Substitutions in a nanobody directed at a Kitasatospora DUF952 protein

The target is a DUF952 domain-containing protein from Kitasatospora, and the sequence used may represent a single domain of it.

Target sequence: MILHLAPLDDWLRDPGRPYSATSLLTDGYIHCSPDEPTALAVANVFFAAAPDPLMALLIEEDRVEPMIRWEAPTGDRPPGTAPDVLFPHIYGRLNRTAVVGLEKLERGPDGRWARFLPWS

The binder is a nanobody (VHH) of 122 residues.

Starting sequence: QVQLQESGGGLVQAGGSLRLSCAAAGRSFSDYDMGWFRQAPGKEREFVGTMLSKDGSTYYADSVKGRFIISRDNAKNTVYLQMNSLKPEDTAVYYCAAALNLLAWIRGEAYWGQGTQVTVSS

Modelled complex:
Amino acid sequence: MILHLAPLDDWLRDPGRPYSATSLLTDGYIHCSPDEPTALAVANVFFAAAPDPLMALLIEEDRVEPMIRWEAPTGDRPPGTAPDVLFPHIYGRLNRTAVVGLEKLERGPDGRWARFLPWS
Amino acid sequence: QVQLQESGGGLVQAGGSLRLSCAAAGRSFSDYDMGWFRQAPGKEREFVGTMLSKDGSTYYADSVKGRFIISRDNAKNTVYLQMNSLKPEDTAVYYCAAALNLLAWIRGEAYWGQGTQVTVSS
């Protein structure tokens, strides 16, 4: 199980077609996290100002049609992640059938992303 | 199966308002998350807003927040999109969609209407 963070608007763009994050154009792959603690660290570094709701898509690796590579972070490792963390990168548009669950991120009193809530 | 029919589209001047309706034929959709999407010529279909069945919570695309309002009348099996302060960039074919939850939409398991044209003149 791997996680991808996206605002709701981005995930629902062109919902009849495979999902494409902006990073697919700029970096060549879709960014994912190996677990919730790592995804939360990523949210607070790269999505601190993101509009509500920020979604975490729960992705079943075995259902993903494009190639997945587990790679070291580009540049500095996000604070709060393991020193040797590897990130799953999806090299292509994500087939939506690989998403098996949804969570919403919730901000704490300090305005930082604090936890994941089920989205139903 | 759920069959959806949009109505209420037309030509309107910038700054004007329209209300779109989406009715389900022959079936209650009170258990369905309802959504509105739009597609301008040569562009991808984009999310406009959704209303969740569970608690009636609404979420809107940033481009329409504060201008568009979704409402639902379960007795009439109808969801509405009130569009205020319309801009030329709101010109598109508007689609109603229904799914049992957002995961169903993500998996391509939504029902779609045929669309209704909205044209906003400058």
């Amino acid at each position: 199980m791997i996680l991808h963070l996206a605002p709701l608007d981005d995930w629902l763009r062109d919902p009849g077609r495979p999902y494409s994050a902006t990073s697919l154009l700029t970096d060549g792959y879709i960014h994912c996290s190996p677990d919730e603690p790592t995804a939360l660290a990523v949210a607070n570094v790269f999505f601190a100002a993101a509009p509500d709701p920020l979604m975490a898509l729960l992705i079943e690796e075995d259902r993903v049609e494009p190639m997945i590579r587990w790679e070291a972070p580009t540049g500095d490792r996000p604070p709060g992640t393991a020193p040797d963390v590897l990130f799953p990168h999806i090299y292509g548009r994500l087939n939506r059938t690989a998403v098996v669950g949804l969570e919403k991120l919730e901000r704490g009193p300090d305005g930082r992303w604090a936890r994941f809530l089920p989205w139903s | 199966q759920v069959q959806l029919q949009e109505s209420g589209g037309g030509l309107v001047q910038a700054g004007g308002s329209l209300r779109l309706s989406c009715a389900a034929a022959g079936r209650s959709f009170s258990d369905y998350d309802m959504g509105w999407f739009r597609q301008a010529p040569g562009k991808e279909r984009e999310f406009v807003g959704t209303m969740l069945s569970k608690d009636g919570s609404t979420y809107y695309a940033d481009s329409v927040k504060g201008r568009f309002i979704i409402s639902r009348d379960n007795a009439k099996n109808t969801v509405y999109l009130q569009m205020n302060s319309l801009k030329p960039e709101d010109t598109a074919v508007y689609y109603c969609a229904a799914a049992l939850n957002l995961l169903a939409w993500i998996r391509g398991e939504a029902y779609w209407g045929q669309g209704t044209q909205v044209t906003v003149s400058s």

The site on the target includes a helical stretch carrying Leu8, Asp9, Trp11 and Leu12, followed by a loop running from Arg13 to Pro15. It also takes in the segment from Arg96 to Leu102, along with Pro53, Arg63 and Trp119. The starting binder meets this surface with CDR2, CDR3 and part of its framework. Residues are numbered sequentially along each chain, without an antibody numbering scheme.

All structures and outcomes described here are computed, and none rests on a binding measurement. Each round makes substitutions in the incumbent, the best design so far, and is judged against it.

Round 1. The substitution is tyrosine 59 to threonine in CDR2, where the tyrosine rests against target Leu8, Pro53 and Trp119. With this threonine included, the binder is predicted to underperform the incumbent, and the change is dropped. Thr59 reaches only Pro53, while framework Phe37 and Glu44 pick up contacts with target Leu12 and Arg13. In this version of the binder, those gains apparently do not make up for the lost hydrophobic cover on Leu8 and Trp119.

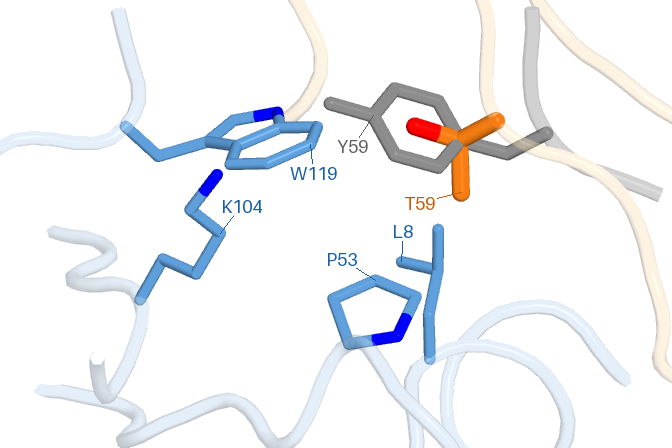
Binder tyrosine 59 to threonine beside target Leu8, Pro53 and Trp119, with the old side chain gray, the new one orange and target residues blue. Dashes in these pictures mark polar contacts in a single prediction; the text follows the consensus of the predictions, so the two can differ.

Round 2. Three substitutions are combined: tyrosine 59 to phenylalanine and, in CDR3, leucine 103 to phenylalanine and arginine 107 to glutamine. Tyr59 has the contacts just described, and Leu103 lies on target Val99 and Val100. Arg107 hydrogen-bonds to the Val99 backbone, close to the like charge of target Arg63. Introducing the three sharply lowers predicted affinity, and the incumbent stands. The variant has no reliable modelled placement on the target. A ring may fit the valines poorly, or glutamine may not replace the arginine's bond, but the effects cannot be separated.

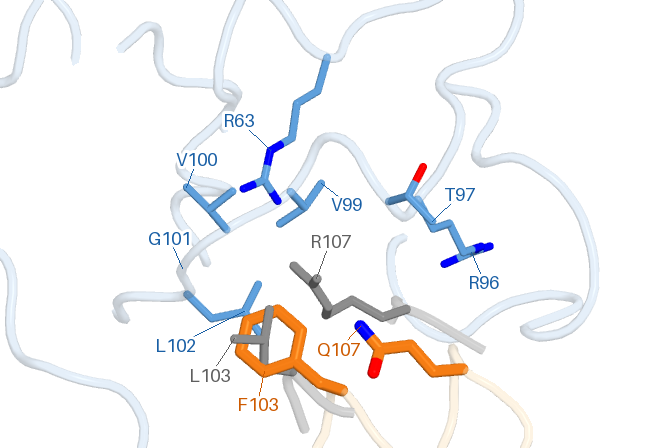
Binder leucine 103 to phenylalanine and arginine 107 to glutamine, near target Arg63, Arg96, Val99 and Val100.

Round 3. The substitutions are leucine 103 to arginine, isoleucine 106 to valine and arginine 107 to tyrosine. Leu103 and Arg107 both engage target Val99, and Ile106 lies against target Trp11 and Arg96. The predictions rate the set as neutral for binding, and it is not adopted. Arg103 extends along target Val100, Gly101 and Leu102, while Val106 keeps the isoleucine's partners and adds Pro15. Tyr107 rests on Arg96 and Thr97 without the backbone hydrogen bond. New packing and relief of the repulsion from Arg63 plausibly balance what is lost.

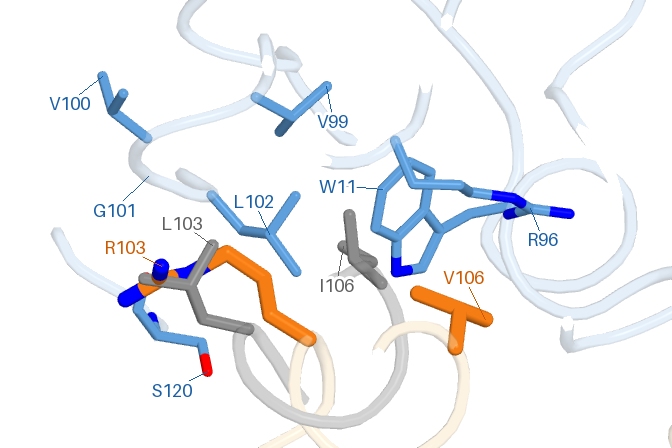
Binder leucine 103 to arginine and isoleucine 106 to valine, with target Trp11, Arg96 and Val99 through Leu102.

Round 4. Two CDR3 substitutions are made, leucine 102 to tryptophan and alanine 110 to isoleucine. The leucine touches only target Trp119, and the alanine has no consistent contact. The computed result is a gain in affinity, and the variant becomes the incumbent. Trp102 spans target Leu8, Leu102, Trp119 and Ser120, and Ile110 reaches Pro15. Binder Lys54 and Ile106 gain hydrogen bonds to Ser120 and Arg96 respectively, while binder Leu52 and Trp105 lose their packing on Trp119 and Leu12. Both larger side chains probably bury more nonpolar surface, though their separate contributions are unknown.

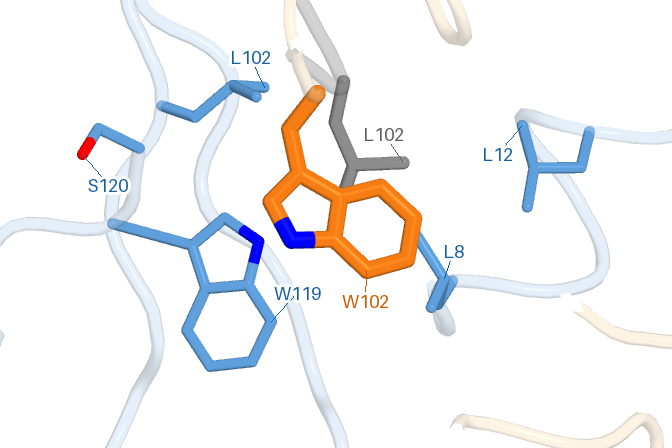
Binder leucine 102 to tryptophan among target Leu8, Leu12, Leu102, Trp119 and Ser120.

Round 5. The substitution is serine 30 to glycine, at a CDR1 position with no regular target contact. With glycine here, the binder is expected to track the incumbent closely, so serine stays. Gly30 is also clear of the target, and the only addition is a contact between binder Phe37 and target Leu12. Distance from the interface likely explains the indifference.

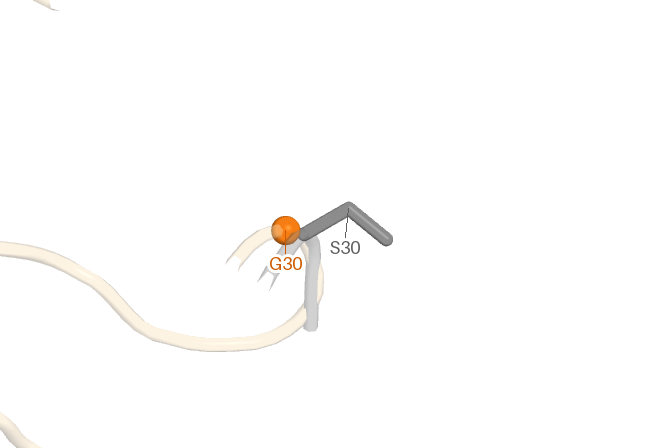
Binder serine 30 to glycine, with no target residue near enough to be drawn.

Round 6. The substitution is alanine 99 to tyrosine, near the start of CDR3, where the alanine does not engage the target. Introducing tyrosine greatly lowers predicted affinity, and it is rejected. No dependable complex emerges, and direct contacts offer no explanation. One possibility is that the bulky ring disturbs the shape of CDR3 and displaces the residues that do meet the target.

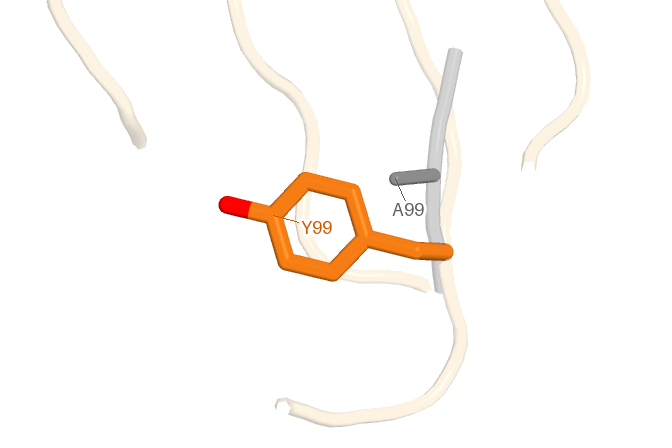
Binder alanine 99 to tyrosine, with no target residue within drawing range.

Round 7. This round combines tyrosine 59 to phenylalanine, leucine 103 to glutamate and glycine 108 to proline. In the incumbent, Tyr59 contacts target Trp119, Leu103 covers Val99 and Val100, and Gly108 in CDR3 grazes Pro15. The predictions mark the combination as a heavy loser for binding, and it is discarded. Its position on the target is uncertain. A carboxylate suits a pair of valines poorly, and proline restricts a backbone that glycine leaves flexible, but no single substitution can be blamed.

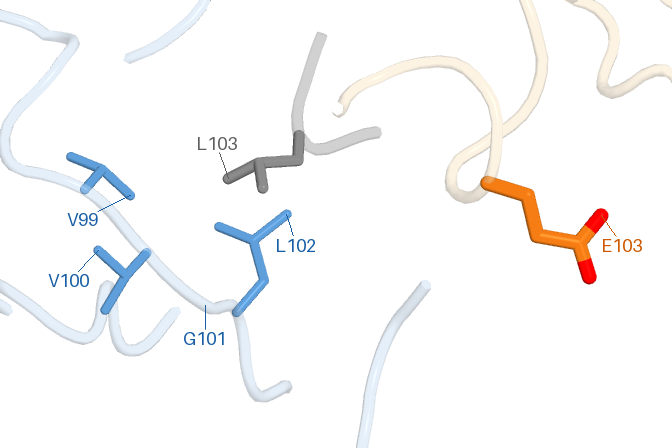
Binder leucine 103 to glutamate, overlaid on the earlier design's pose beside target Val99, Val100, Gly101 and Leu102.

Round 8. The substitution is glycine 108 to phenylalanine, at the position that lightly brushes target Pro15. The computed result is a large loss in affinity, and glycine is retained. The variant cannot be placed on the target with confidence. Because this change is made alone, it suggests that the position lacks room for a ring or needs a backbone conformation that glycine allows. A need for glycine would also fit the result with proline.

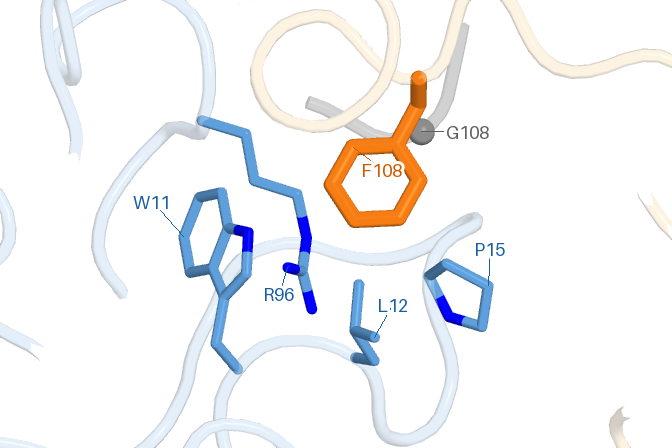
Binder glycine 108 to phenylalanine near target Trp11, Leu12, Pro15 and Arg96.

Round 9. The substitutions are tryptophan 102 to phenylalanine and arginine 107 to asparagine. Trp102 contacts target Leu8, Leu102, Trp119 and Ser120, and Arg107 bonds to the Val99 backbone. With both included, the binder is predicted to fall behind the incumbent, which remains in place. Phe102 keeps the hydrophobic partners but loses Ser120, and Asn107 only skims Arg96, Thr97 and Val99. The hydrogen bonds from binder Lys54 and Ile106 also disappear. Shorter reach at either position could account for the decline.

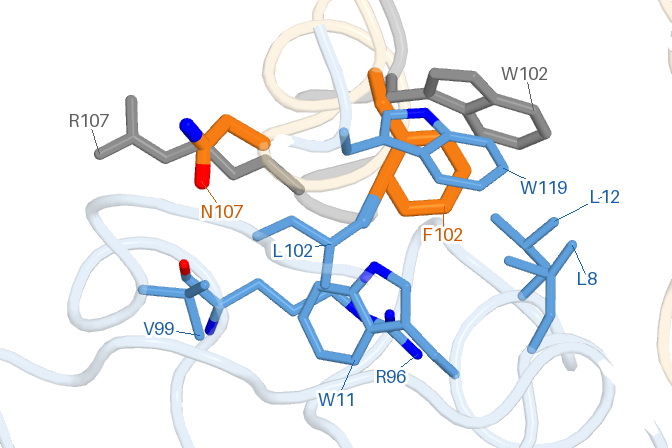
Binder tryptophan 102 to phenylalanine and arginine 107 to asparagine, with target Leu8, Arg96, Val99, Leu102 and Trp119.

Round 10. The substitutions are leucine 52 to serine and aspartate 55 to serine in CDR2, with tryptophan 105 to leucine in CDR3. Neither CDR2 residue holds a steady contact, and Trp105 is only marginally in touch with target Leu12 and Pro15. Introducing the three raises predicted affinity, and all are carried forward. The serines stay off the target, whereas Leu105 settles against Leu12. Binder Trp102 also reaches Leu12, and Arg107 adds a hydrogen bond to the Thr97 backbone. Binder Tyr59 trades its Trp119 contact for a hydrogen bond to Asp9, and Lys54 releases Ser120. A closer fit around Leu12 is a plausible cause, although the serines may contribute indirectly.

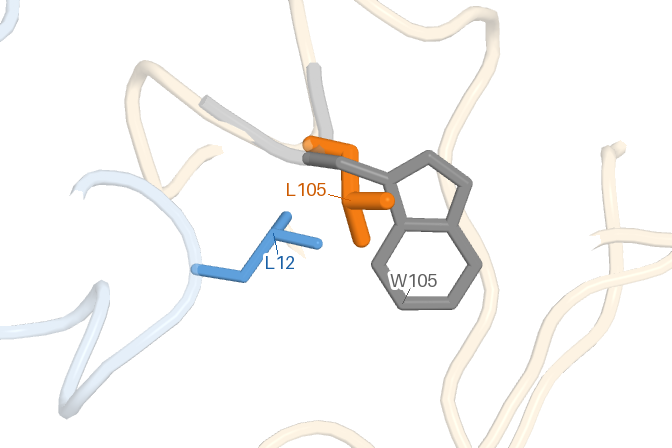
Binder tryptophan 105 to leucine next to target Leu12.

Round 11. The substitution is asparagine 101 to aspartate, at a CDR3 position without a lasting target contact. The predictions class it as neutral for binding, and it is not kept. Asp101 likewise finds no partner, and binder Ile106 loses a contact with target Leu102. The added charge probably lies too far from the target to matter much.

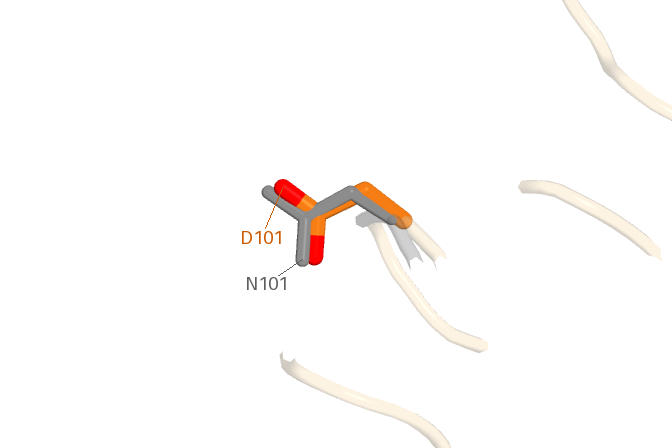
Binder asparagine 101 to aspartate, with no target residue close enough to appear.

Round 12. The substitution is tyrosine 59 to glutamine. The tyrosine now lies against target Leu8 and Pro53 and hydrogen-bonds to Asp9. The computed result is a gain in affinity, giving a new incumbent. Gln59 preserves the packing but not the hydrogen bond, and binder Asp62 forms a backbone-mediated bond with Asp9 instead. Binder Arg107 gains contact with Arg96, while Trp102 loses Leu12. The contacts do not clearly explain the gain. With Trp102 present to cover Leu8 and Trp119, a ring at position 59 may no longer be needed.

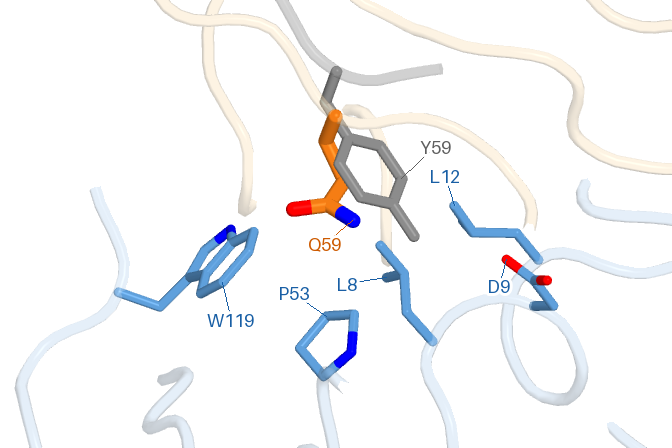
Binder tyrosine 59 to glutamine near target Leu8, Asp9, Leu12, Pro53 and Trp119.

Round 13. The substitutions are leucine 103 to phenylalanine, arginine 107 to glycine and isoleucine 110 to leucine. Leu103 sits on target Val99 and Val100, and Ile110 on Pro15. Arg107 lies along Arg96 and Thr97 and bonds to the Val99 backbone. With this set included, the binder is expected to perform far below the incumbent, and the set is abandoned. No credible binding geometry is obtained. Glycine removes all of the arginine's side-chain interactions, and Phe103 is shared with the similar outcome of round 2, so both are suspects.

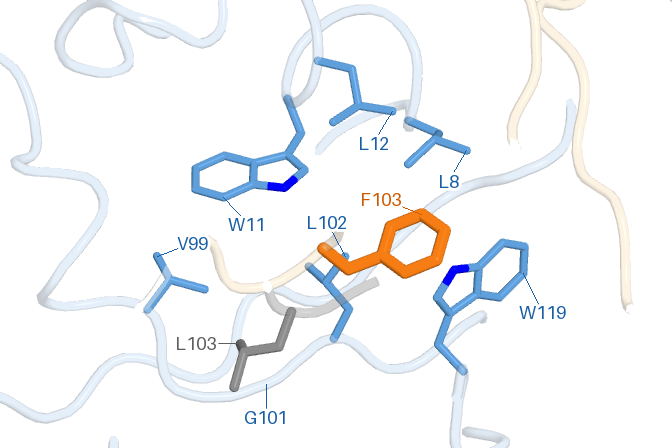
Binder leucine 103 to phenylalanine, with target Leu8, Trp11, Val99, Gly101, Leu102 and Trp119.

Round 14. The substitutions are serine 28 to threonine and serine 30 to glycine in CDR1, with glutamine 59 to threonine. The serines are away from the target, and Gln59 contacts target Leu8 and Pro53. Introducing the three raises predicted affinity, and this variant replaces the incumbent. The CDR1 positions remain out of contact, and Thr59 only brushes Leu8. Binder Asp62 is no longer near the like charge of target Asp9, which may help, although the same relief accompanied a loss in round 1. The contacts thus leave the gain largely unexplained. The contrast with that round suggests that the value of Thr59 depends on the surrounding sequence.

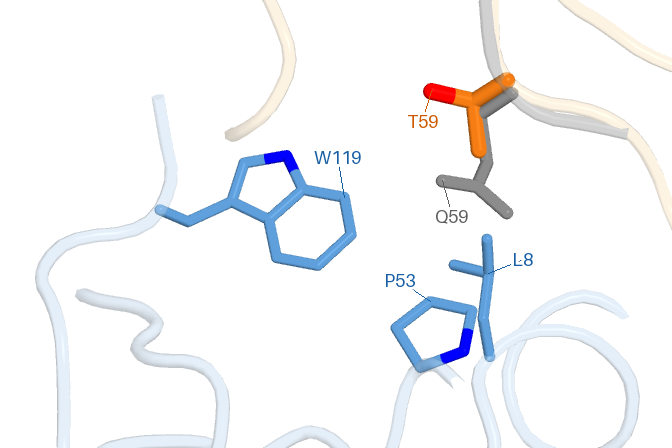
Binder glutamine 59 to threonine beside target Leu8, Pro53 and Trp119.

Round 15. The substitution is leucine 105 to aspartate, where the leucine rests on target Leu12. The predictions make aspartate a heavy loser for binding, and leucine stays. The modelled complex is no longer trustworthy. The likely reason is that a short, charged side chain gives up the hydrophobic contact and would have to shed water beside Leu12 without a compensating partner.

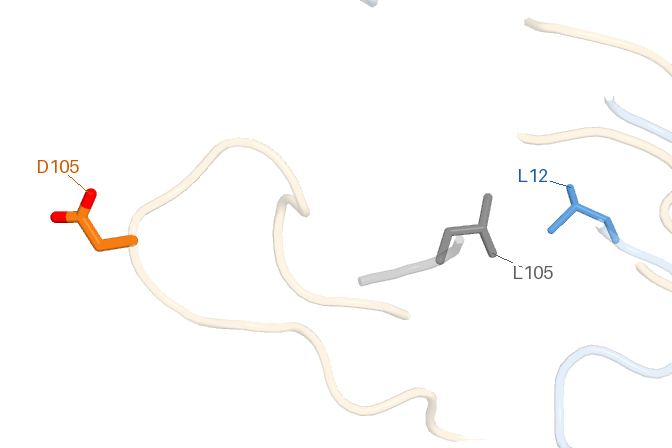
Binder leucine 105 to aspartate, overlaid on the earlier design's pose next to target Leu12.

Round 16. The substitutions are tryptophan 102 to phenylalanine and leucine 103 to lysine. Trp102 bridges target Leu8 and Trp119, and Leu103 covers Val99 and Val100. The computed result is a large loss in affinity, and neither change is kept. The variant has no well-defined pose. Weakening two adjacent hydrophobic contacts together may be responsible. Positive charge at position 103 is not a sufficient explanation, since arginine is accommodated there in round 3, albeit with different neighbors.

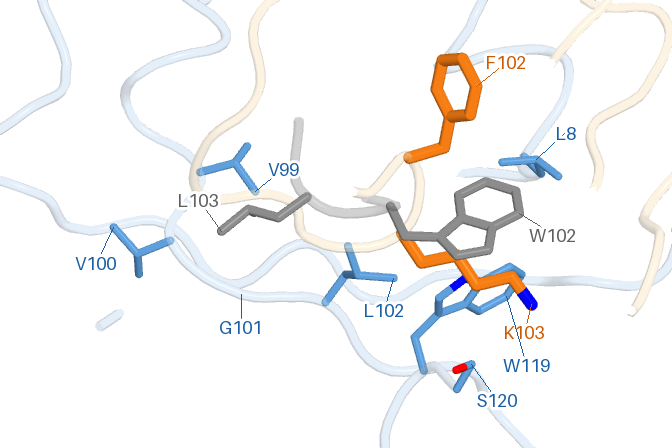
Binder leucine 103 to lysine and tryptophan 102 to phenylalanine, overlaid on the earlier design's pose with target Leu8, Val99, Val100, Leu102 and Trp119.

Round 17. The substitution is leucine 105 to phenylalanine, again at the residue lying on target Leu12. With phenylalanine included, the binder is predicted to underperform the incumbent, which is retained. Phe105 makes only glancing contact with Leu12 and Pro15, much as tryptophan does before round 10. Hydrophobicity alone seems insufficient, and a branched aliphatic side chain probably fits Leu12 better than a flat ring.

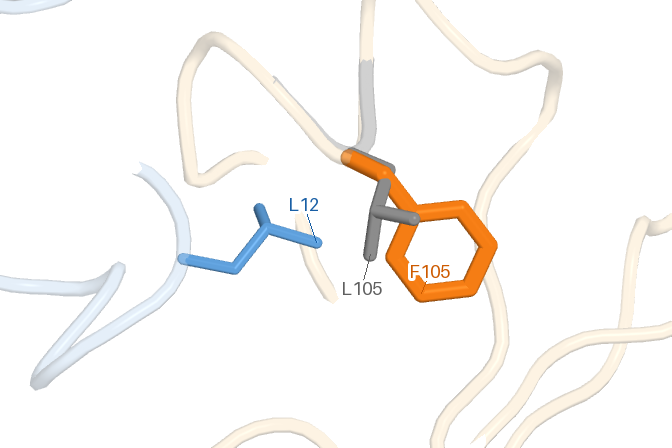
Binder leucine 105 to phenylalanine next to target Leu12.

The best design overall is the one from round 14. It differs from the start by Thr28, Gly30, Ser52, Ser55, Thr59, Trp102, Leu105 and Ile110. Its predicted binding is far stronger than that of the starting design, and its interface is modelled with confidence.

Final sequence: QVQLQESGGGLVQAGGSLRLSCAAAGRTFGDYDMGWFRQAPGKEREFVGTMSSKSGSTTYADSVKGRFIISRDNAKNTVYLQMNSLKPEDTAVYYCAAALNWLALIRGEIYWGQGTQVTVSS

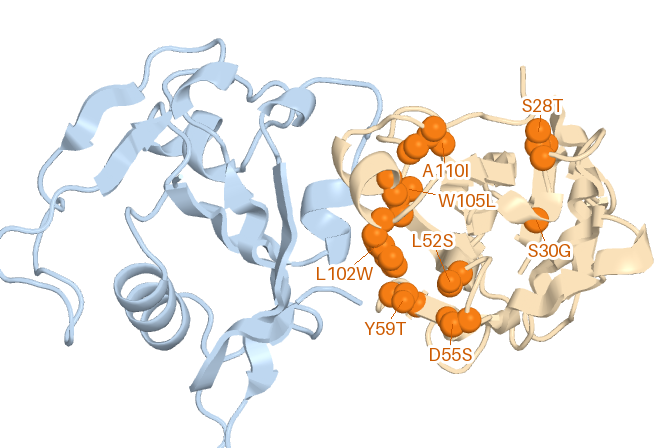
The final complex, with the target pale blue, the binder pale orange and side chains that differ from the start shown as orange spheres.

The predictions favor a binder that covers this target's nonpolar surface with a closely fitted CDR3. They favor a large aromatic residue at position 102, with tryptophan spanning target Leu8 and Trp119, and leucines at 103 and 105, against Val99 and Val100 and against Leu12 respectively. In the best design, binder Ile106 packs on target Trp11, Met55, Val99 and Leu102, and Ile110 on Pro15. Position 107 appears to need a side chain long enough to lie along Arg96 and Thr97, and arginine also bonds to the backbone of Thr97 and Val99. Apart from position 105, these preferences rest on combined substitutions.

The unaltered framework completes the modelled interface. Binder Phe37 and Trp112 meet target Pro15, Phe47 covers Leu8 and Leu12, and Glu46 forms a salt bridge with Arg13. Binder Arg45, Asp62 and Lys65 hydrogen-bond to target Asp14, Asp9 and Asp52 respectively. At binder position 59, a smaller polar residue is favored only in the later backgrounds, which contain Trp102.

The predictions argue most clearly against an acidic or aromatic residue at binder position 105 and against bulky rings in place of binder Ala99 or Gly108, which matter despite making little or no target contact. Phenylalanine, glutamate or lysine at 103, and glutamine, asparagine or glycine at 107, occur only in variants predicted to bind more weakly, although none is tested alone.